A largely nonpolar protein surface poses a particular problem of recognition: it offers few directional bonds, so a partner must match it mainly by shape while accommodating the polar groups at its edges. The site studied here, on an SCP2 sterol-binding domain-containing protein from a Clostridia bacterium, was a mostly helical patch rich in methionine and aliphatic side chains. All structures were computed, and every effect on binding was judged from a prediction model's assessment of the interface, without measurement.

Target sequence: MSFPFKNDRDQAKDFLYGYILTALADPEASAGWRQLNGEIGIKVTDLDIGFTLQCSPDKVEASHGYPEKPETGLLLSSDTFHKLFTGKGNPMIEFAMGRIKTAGDMGAVLKIVGFLPQNVKVYQQYLSDKGLA

Starting minibinder: DEEEAEEEAAAFFKRIANMDTKERKTILLFLLDAIIEEIEENGGEPPSPEIYMLMIYVIDMLRELA

Predicted starting complex, target first:
């Protein structure tokens, strides 16, 4: 399954950031992220796009850019991101197969693997709202 | 390809083999659950070579913990 914006890095960045903000505004999708304390970096490796999440119980703040020395980093291709967030893959299998690379705290990674399915419904709806599903 | 997939999986399992026993067991059980779910979703078809390889690694490492 292919990510729809592989040919336009700026459009891909805007699309993904918009999704992140939408997910963080949703109580169910953000619940797992709010249980993490600290900084999570997310890098979409084939497009060289990065994001930072500052996680706390009160809120999760997103910004552009992958952190220089993330406490926890997740690195994956746009296609792997799209596969996972459309519910077509299992994050633990993708992790074991090296399609998700990690930096830093493994404990945070395992928590993310556990709650990532809670983010699927918002992503599917986001695609539908954009005329992509 | 199969060679690249084997190299990626081997690197992953080498990394977790160096973790403490509790952390290693947790990861292996998460992965085992994921494998079972994938097989159930595959509806009676043989597991893919990727899934079969992961099964072997997980079984071998869980047996070492027993």
């Amino acid at each position: 399954m292919s990510f729809p914006f592989k040919n336009d890095r700026d459009q891909a960045k805007d699309f993904l950031y918009g999704y992140i903000l939408t997910a963080l505004a949703d109580p169910e999708a953000s619940a797992g992220w709010r249980q993490l304390n600290g900084e999570i970096g997310i890098k979409v490796t084939d497009l060289d796009i990065g994001f930072t999440l500052q996680c706390s119980p009160d809120k999760v703040e997103a910004s552009h850019g992958y952190p220089e020395k993330p406490e926890t980093g997740l690195l994956l291709s746009s296609d792997t991101f799209h596969k996972l967030f459309t519910g077509k893959g299992n994050p633990m299998i993708e992790f074991a197969m090296g399609r998700i690379k990690t930096a830093g705290d493994m404990g945070a990674v395992l928590k993310i693997v556990g709650f990532l399915p809670q983010n699927v419904k918002v992503y599917q709806q986001y695609l539908s709202d954009k005329g992509l599903a | 390809d199969e060679e690249e997939a084997e190299e990626e999986a081997a690197a992953f399992f080498k990394r977790i083999a160096n973790m403490d026993t509790k952390e290693r067991k947790t990861i292996l059980l998460f992965l085992l659950d994921a494998i079972i779910e994938e097989i159930e979703e595959n509806g009676g078809e043989p597991p893919s070579p990727e899934i079969y390889m992961l099964m072997i690694y997980v079984i071998d490492m869980l047996r070492e913990l027993a």

The binder had 66 residues, so positions numbered 90 and above always belong to the target. Its first helix laid F12 against target F95 and A96 and hydrogen-bonded to T102 through R15. The second presented I27, F30 and L31 to a surface formed by M92, I93, A96 and L110, and the third covered I93 and M97. Each mutant was made from, and compared with, the best design so far, called the incumbent.

## Mutant 1

F30→M gave a better predicted binder and became the incumbent. Both side chains packed from the second helix against target M92 and L110, so the contacts alone did not explain the gain. Flexible methionine may have fitted between them more comfortably than a rigid ring.

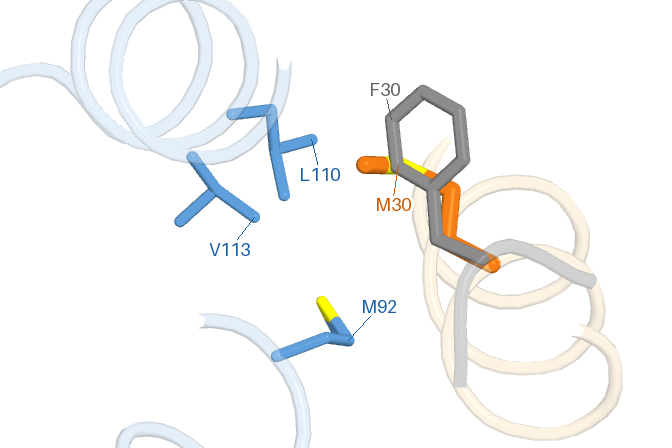
F30→M beside target M92, L110 and V113, with the old side chain in gray, the new one in orange and target residues in blue. These views use one predicted model apiece and draw its polar contacts as dashes; the text counts only contacts that most of the models share.

## Mutant 2

F12→G/I35→T/E50→H scored far below the incumbent. Glycine gave up the ring's packing on F95 and only grazed A96. H50 still lay against M97 but lost the salt bridge to R99, along with an unfavorable approach to E94, while position 35 remained marginal to I93. Removing the ring was a plausible cause, though its share could not be separated.

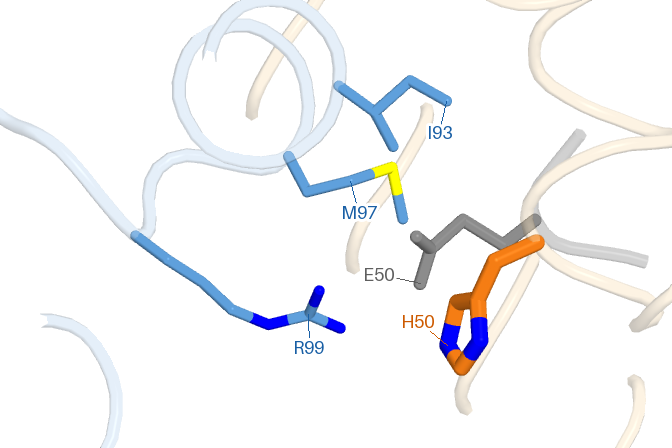
E50→H with target I93, M97 and R99.

## Mutant 3

M19→H was predicted to bind more weakly. This loop residue touched target M106 before and after, which left the reason uncertain. A polar imidazole was perhaps a poorer neighbor for methionine than another nonpolar chain.

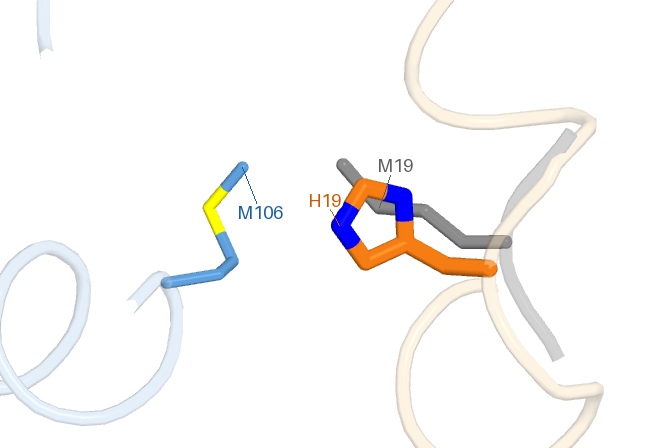
M19→H next to target M106.

## Mutant 4

L31→F underperformed badly in silico. From the second helix, leucine had reached M92, I93 and A96 together. Phenylalanine missed I93, and binder L54 lost its hold on M97. The larger, flat ring apparently disturbed a close fit, showing that hydrophobicity alone was not enough here.

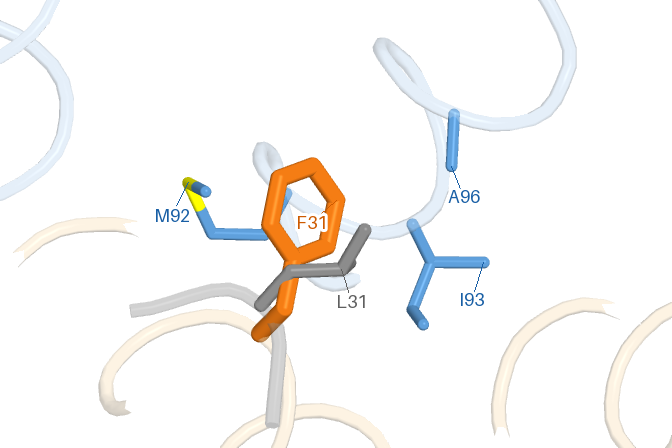
L31→F among target M92, I93 and A96.

## Mutant 5

L31→F/E37→R/L54→V was a much poorer predicted binder. F31 again missed I93, the shorter V54 kept I93 but no longer reached M97, and R37 lost the glutamate's faint contact with N90. Since L31→F had been costly by itself, the other substitutions could be said only to have brought no rescue.

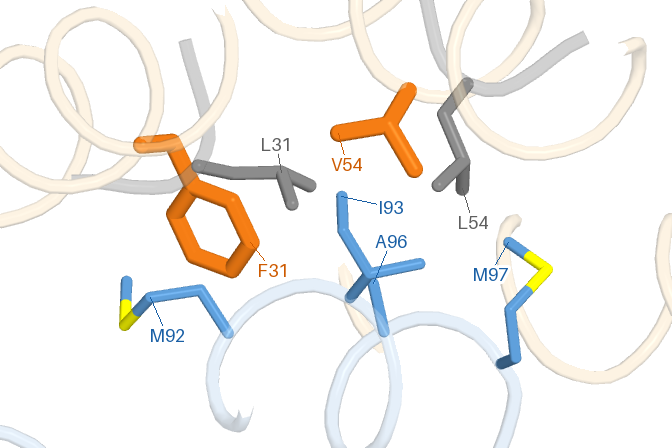
L31→F/L54→V facing target M92, I93, A96 and M97.

## Mutant 6

E38→D left predicted affinity essentially unchanged and was not retained. Shortening this second-helix side chain kept its charge but reduced its packing on I93 to a glancing touch, suggesting that the contact had contributed little.

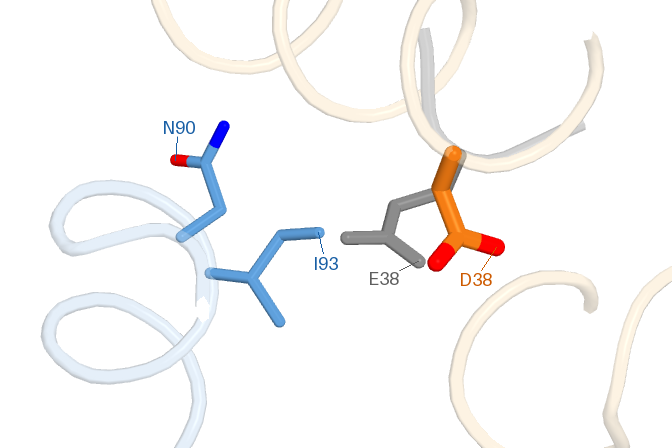
E38→D near target N90 and I93.

## Mutant 7

R15→F/E50→K/M53→Y was expected to reduce affinity. F15 traded the hydrogen bond to T102 for packing on M106 and L110. K50 reversed the charge that had paired with R99, and Y53 came away from M97. The binder also shifted, separating M30 from M92 and I51 from I93, so the new nonpolar contacts accompanied losses elsewhere that no single substitution could be blamed for.

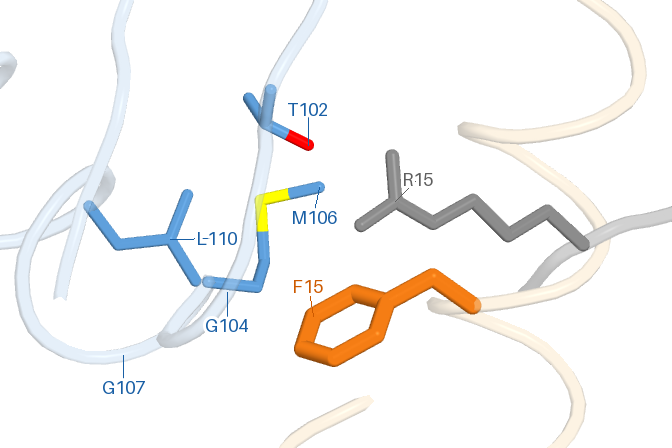
R15→F with target T102, M106 and L110.

## Mutant 8

M30→R/A34→S/I35→L scored level with the incumbent, which stayed in place. R30 exchanged packing on M92 and L110 for a hydrogen bond to the L110 backbone. S34 left M92, kept I93 and bonded to N90, while L35 settled more fully against I93. The new interactions may have offset the lost ones along this helix.

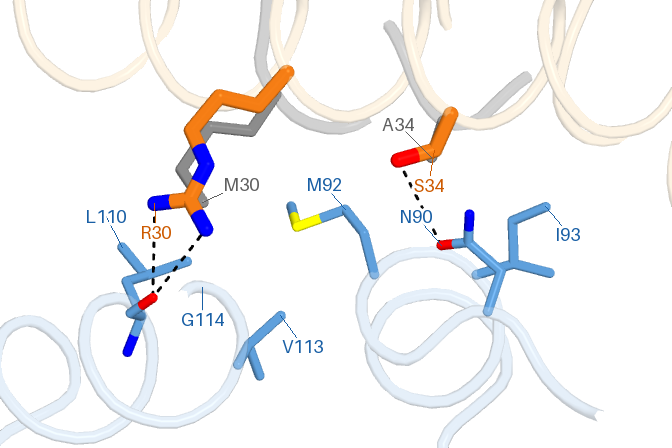
M30→R/A34→S alongside target N90, M92, I93 and L110.

## Mutant 9

With L54→Q, predicted binding weakened. Leucine had spanned I93 and M97 from the third helix, whereas glutamine turned to A96, packing against it and hydrogen-bonding to its backbone. The E50–R99 salt bridge also disappeared. The new bond probably could not repay the lost nonpolar packing and the cost of stripping water from an amide.

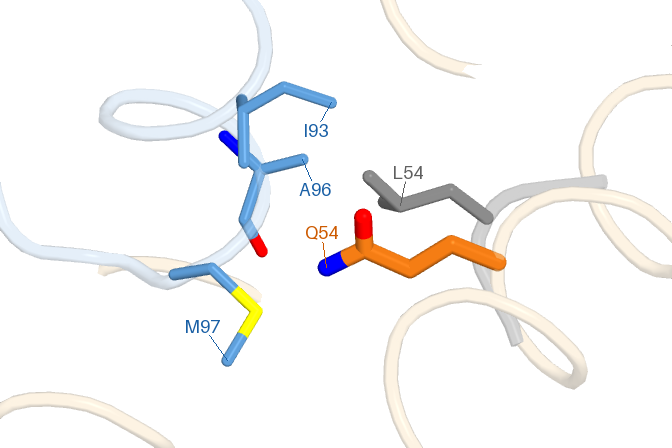
L54→Q with target I93, A96 and M97.

## Mutant 10

I56→K made no appreciable difference in silico and was set aside. Neither residue made lasting contact with the target, which likely explained why this third-helix position tolerated a charge.

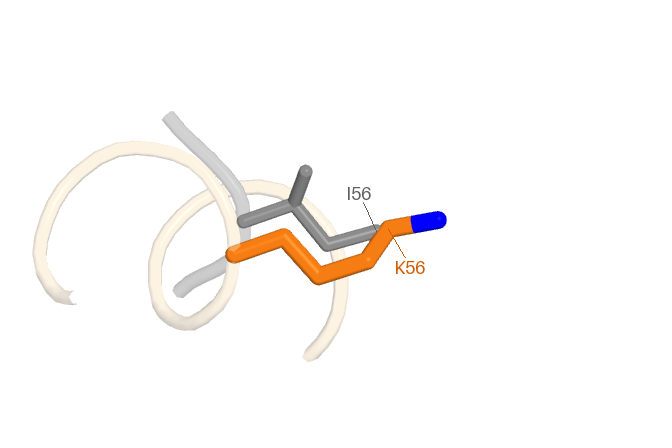
I56→K, with no target residue near enough to be drawn.

## Mutant 11

F12→M/E37→F/E50→Q was predicted to bind far more weakly. M12 held F95 but not A96, F37 found no stable partner, and neutral Q50 stayed on M97 without the salt bridge to R99. Binder L31 also slipped off I93. As in mutant 2, positions 12 and 50 changed together, leaving their individual importance unresolved.

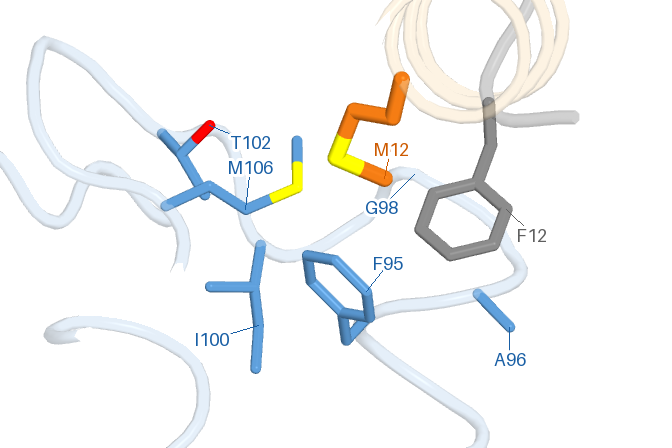
F12→M near target F95, A96 and M106.

## Mutant 12

R15→N/M19→R/I35→W fell far below the incumbent, and no reliable binding arrangement was predicted. The original residues had bonded to T102, packed on M106 and brushed I93, respectively. A shorter hydrogen-bond donor, a charge beside methionine and a bulky indole were all possible liabilities, but there were no dependable new contacts to distinguish them.

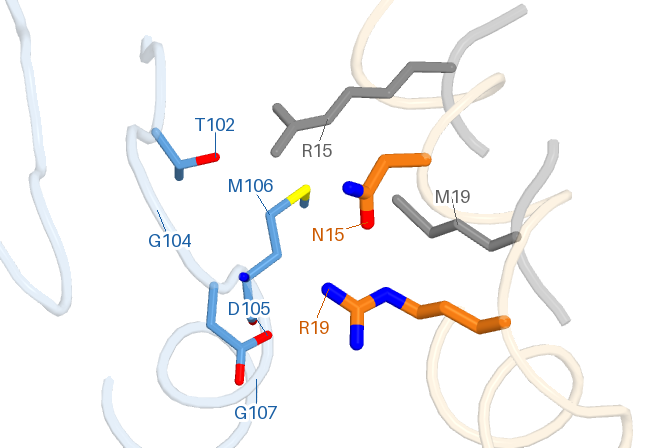
R15→N/M19→R with target T102 and M106.

## Mutant 13

D1→N/I27→E/L31→A was expected to reduce affinity sharply, and it too could not be placed on the target with confidence. D1 had lain outside the interface. The likelier causes were a carboxylate where I27 had met L110, and a mere methyl group where L31 had filled the space by M92, I93 and A96.

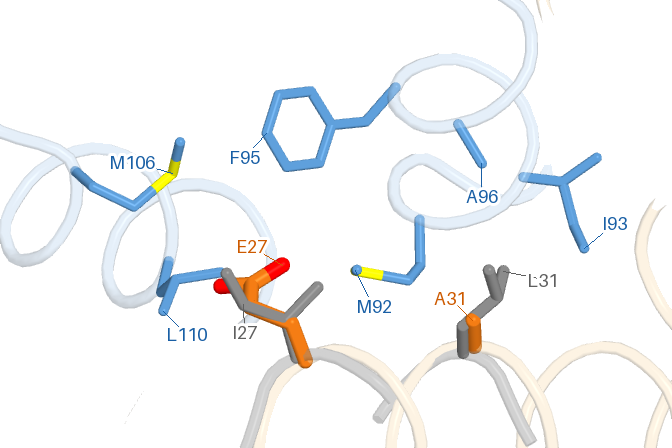
I27→E/L31→A, laid onto the earlier design's pose, with target M92, I93, A96 and L110.

## Mutant 14

R15→K/E23→K/I27→V performed about as well as the incumbent in silico and did not replace it. K15 preserved hydrogen bonding to T102, including its backbone, V27 still packed on L110, and K23 just reached G107 and L110. The conservative replacements at 15 and 27 seemed to preserve their roles. The E50–R99 salt bridge vanished, as did the approach to E94, hinting that this pairing was dispensable.

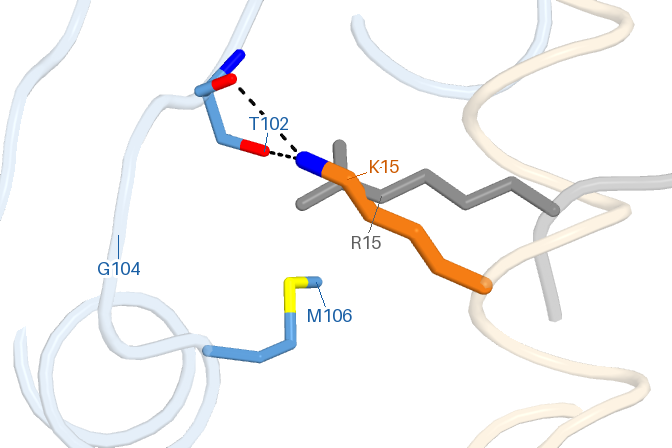
R15→K beside target T102, G104 and M106.

## Mutant 15

E23→M/T26→R/M55→Y outperformed the incumbent in silico and took its place. None of the original residues had engaged the target consistently. Now M23 packed on M106, and R26 lay against L110, presumably through its aliphatic stem, while Y55 remained out of contact. The wider nonpolar footprint of the second helix offered a reasonable explanation, although no substitution was tested alone.

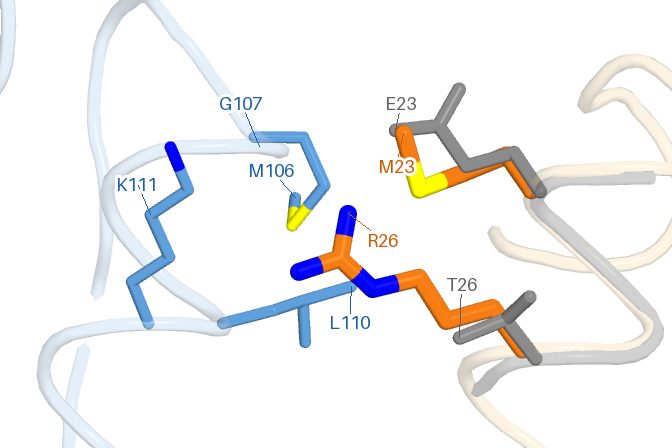
E23→M/T26→R facing target M106, G107, L110 and K111.

## Mutant 16

R26→D/M30→W/L54→T was a far poorer predicted binder than the new incumbent. The short, charged D26 lost L110. W30 kept M92 but left L110 for V113 and G114, and T54 retained M97 without I93. Binder M23 also parted from M106. Together, the substitutions appeared to undo the recently added packing and loosen older contacts.

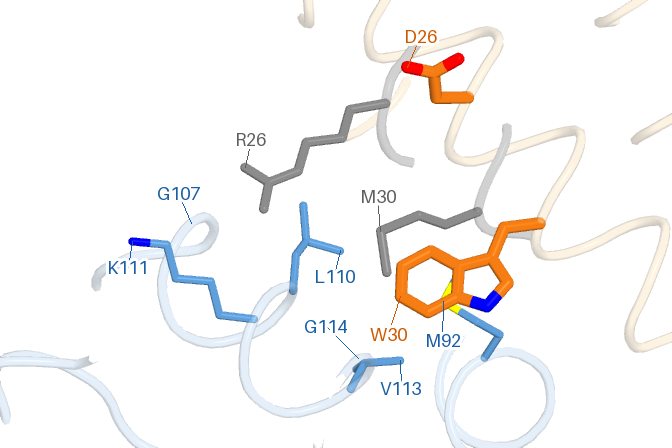
R26→D/M30→W with target M92, L110, V113 and G114.

## The resulting design

The best design overall was mutant 15, carrying E23→M/T26→R/F30→M/M55→Y. It was predicted to bind much more tightly than the starting design, with a confidently modelled interface.

Final sequence: DEEEAEEEAAAFFKRIANMDTKMRKRILLMLLDAIIEEIEENGGEPPSPEIYMLYIYVIDMLRELA

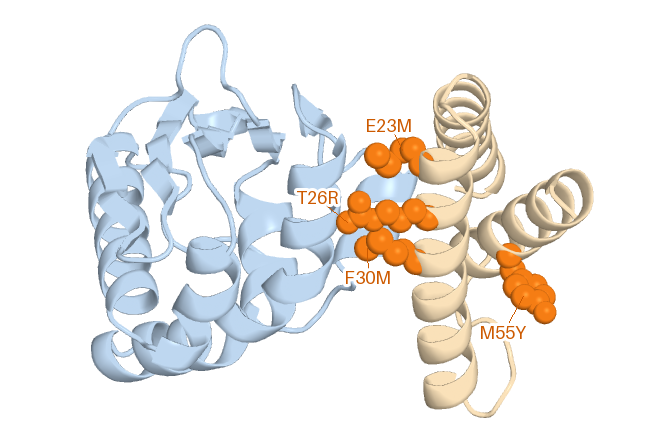
The final complex, with the target in pale blue, the binder in pale orange and the side chains that differ from the start as orange spheres.

The predictions favored continuous, well-fitted nonpolar coverage of target M92, I93, A96, M97, M106 and L110. Single substitutions gave the clearest guidance: leucine over phenylalanine at binder position 31, leucine over glutamine at 54, and methionine over phenylalanine at 30 and over histidine at 19. Combined mutants supported, less directly, an aromatic ring at 12 against F95 and A96, a branched aliphatic residue at 27, and long side chains at 23 and 26 reaching M106 and L110.

Polar groups suited the margins, with arginine or lysine at 15 bonding to T102. Glutamate at 50 could pair with R99 but was never shown to be essential, and positions 38 and 56 tolerated the changes tried. The predictions argued against a bulky ring at 31, against truncating the side chains at 12 or 31, and against short acidic residues facing L110. A new hydrogen bond that displaced nonpolar packing at best broke even.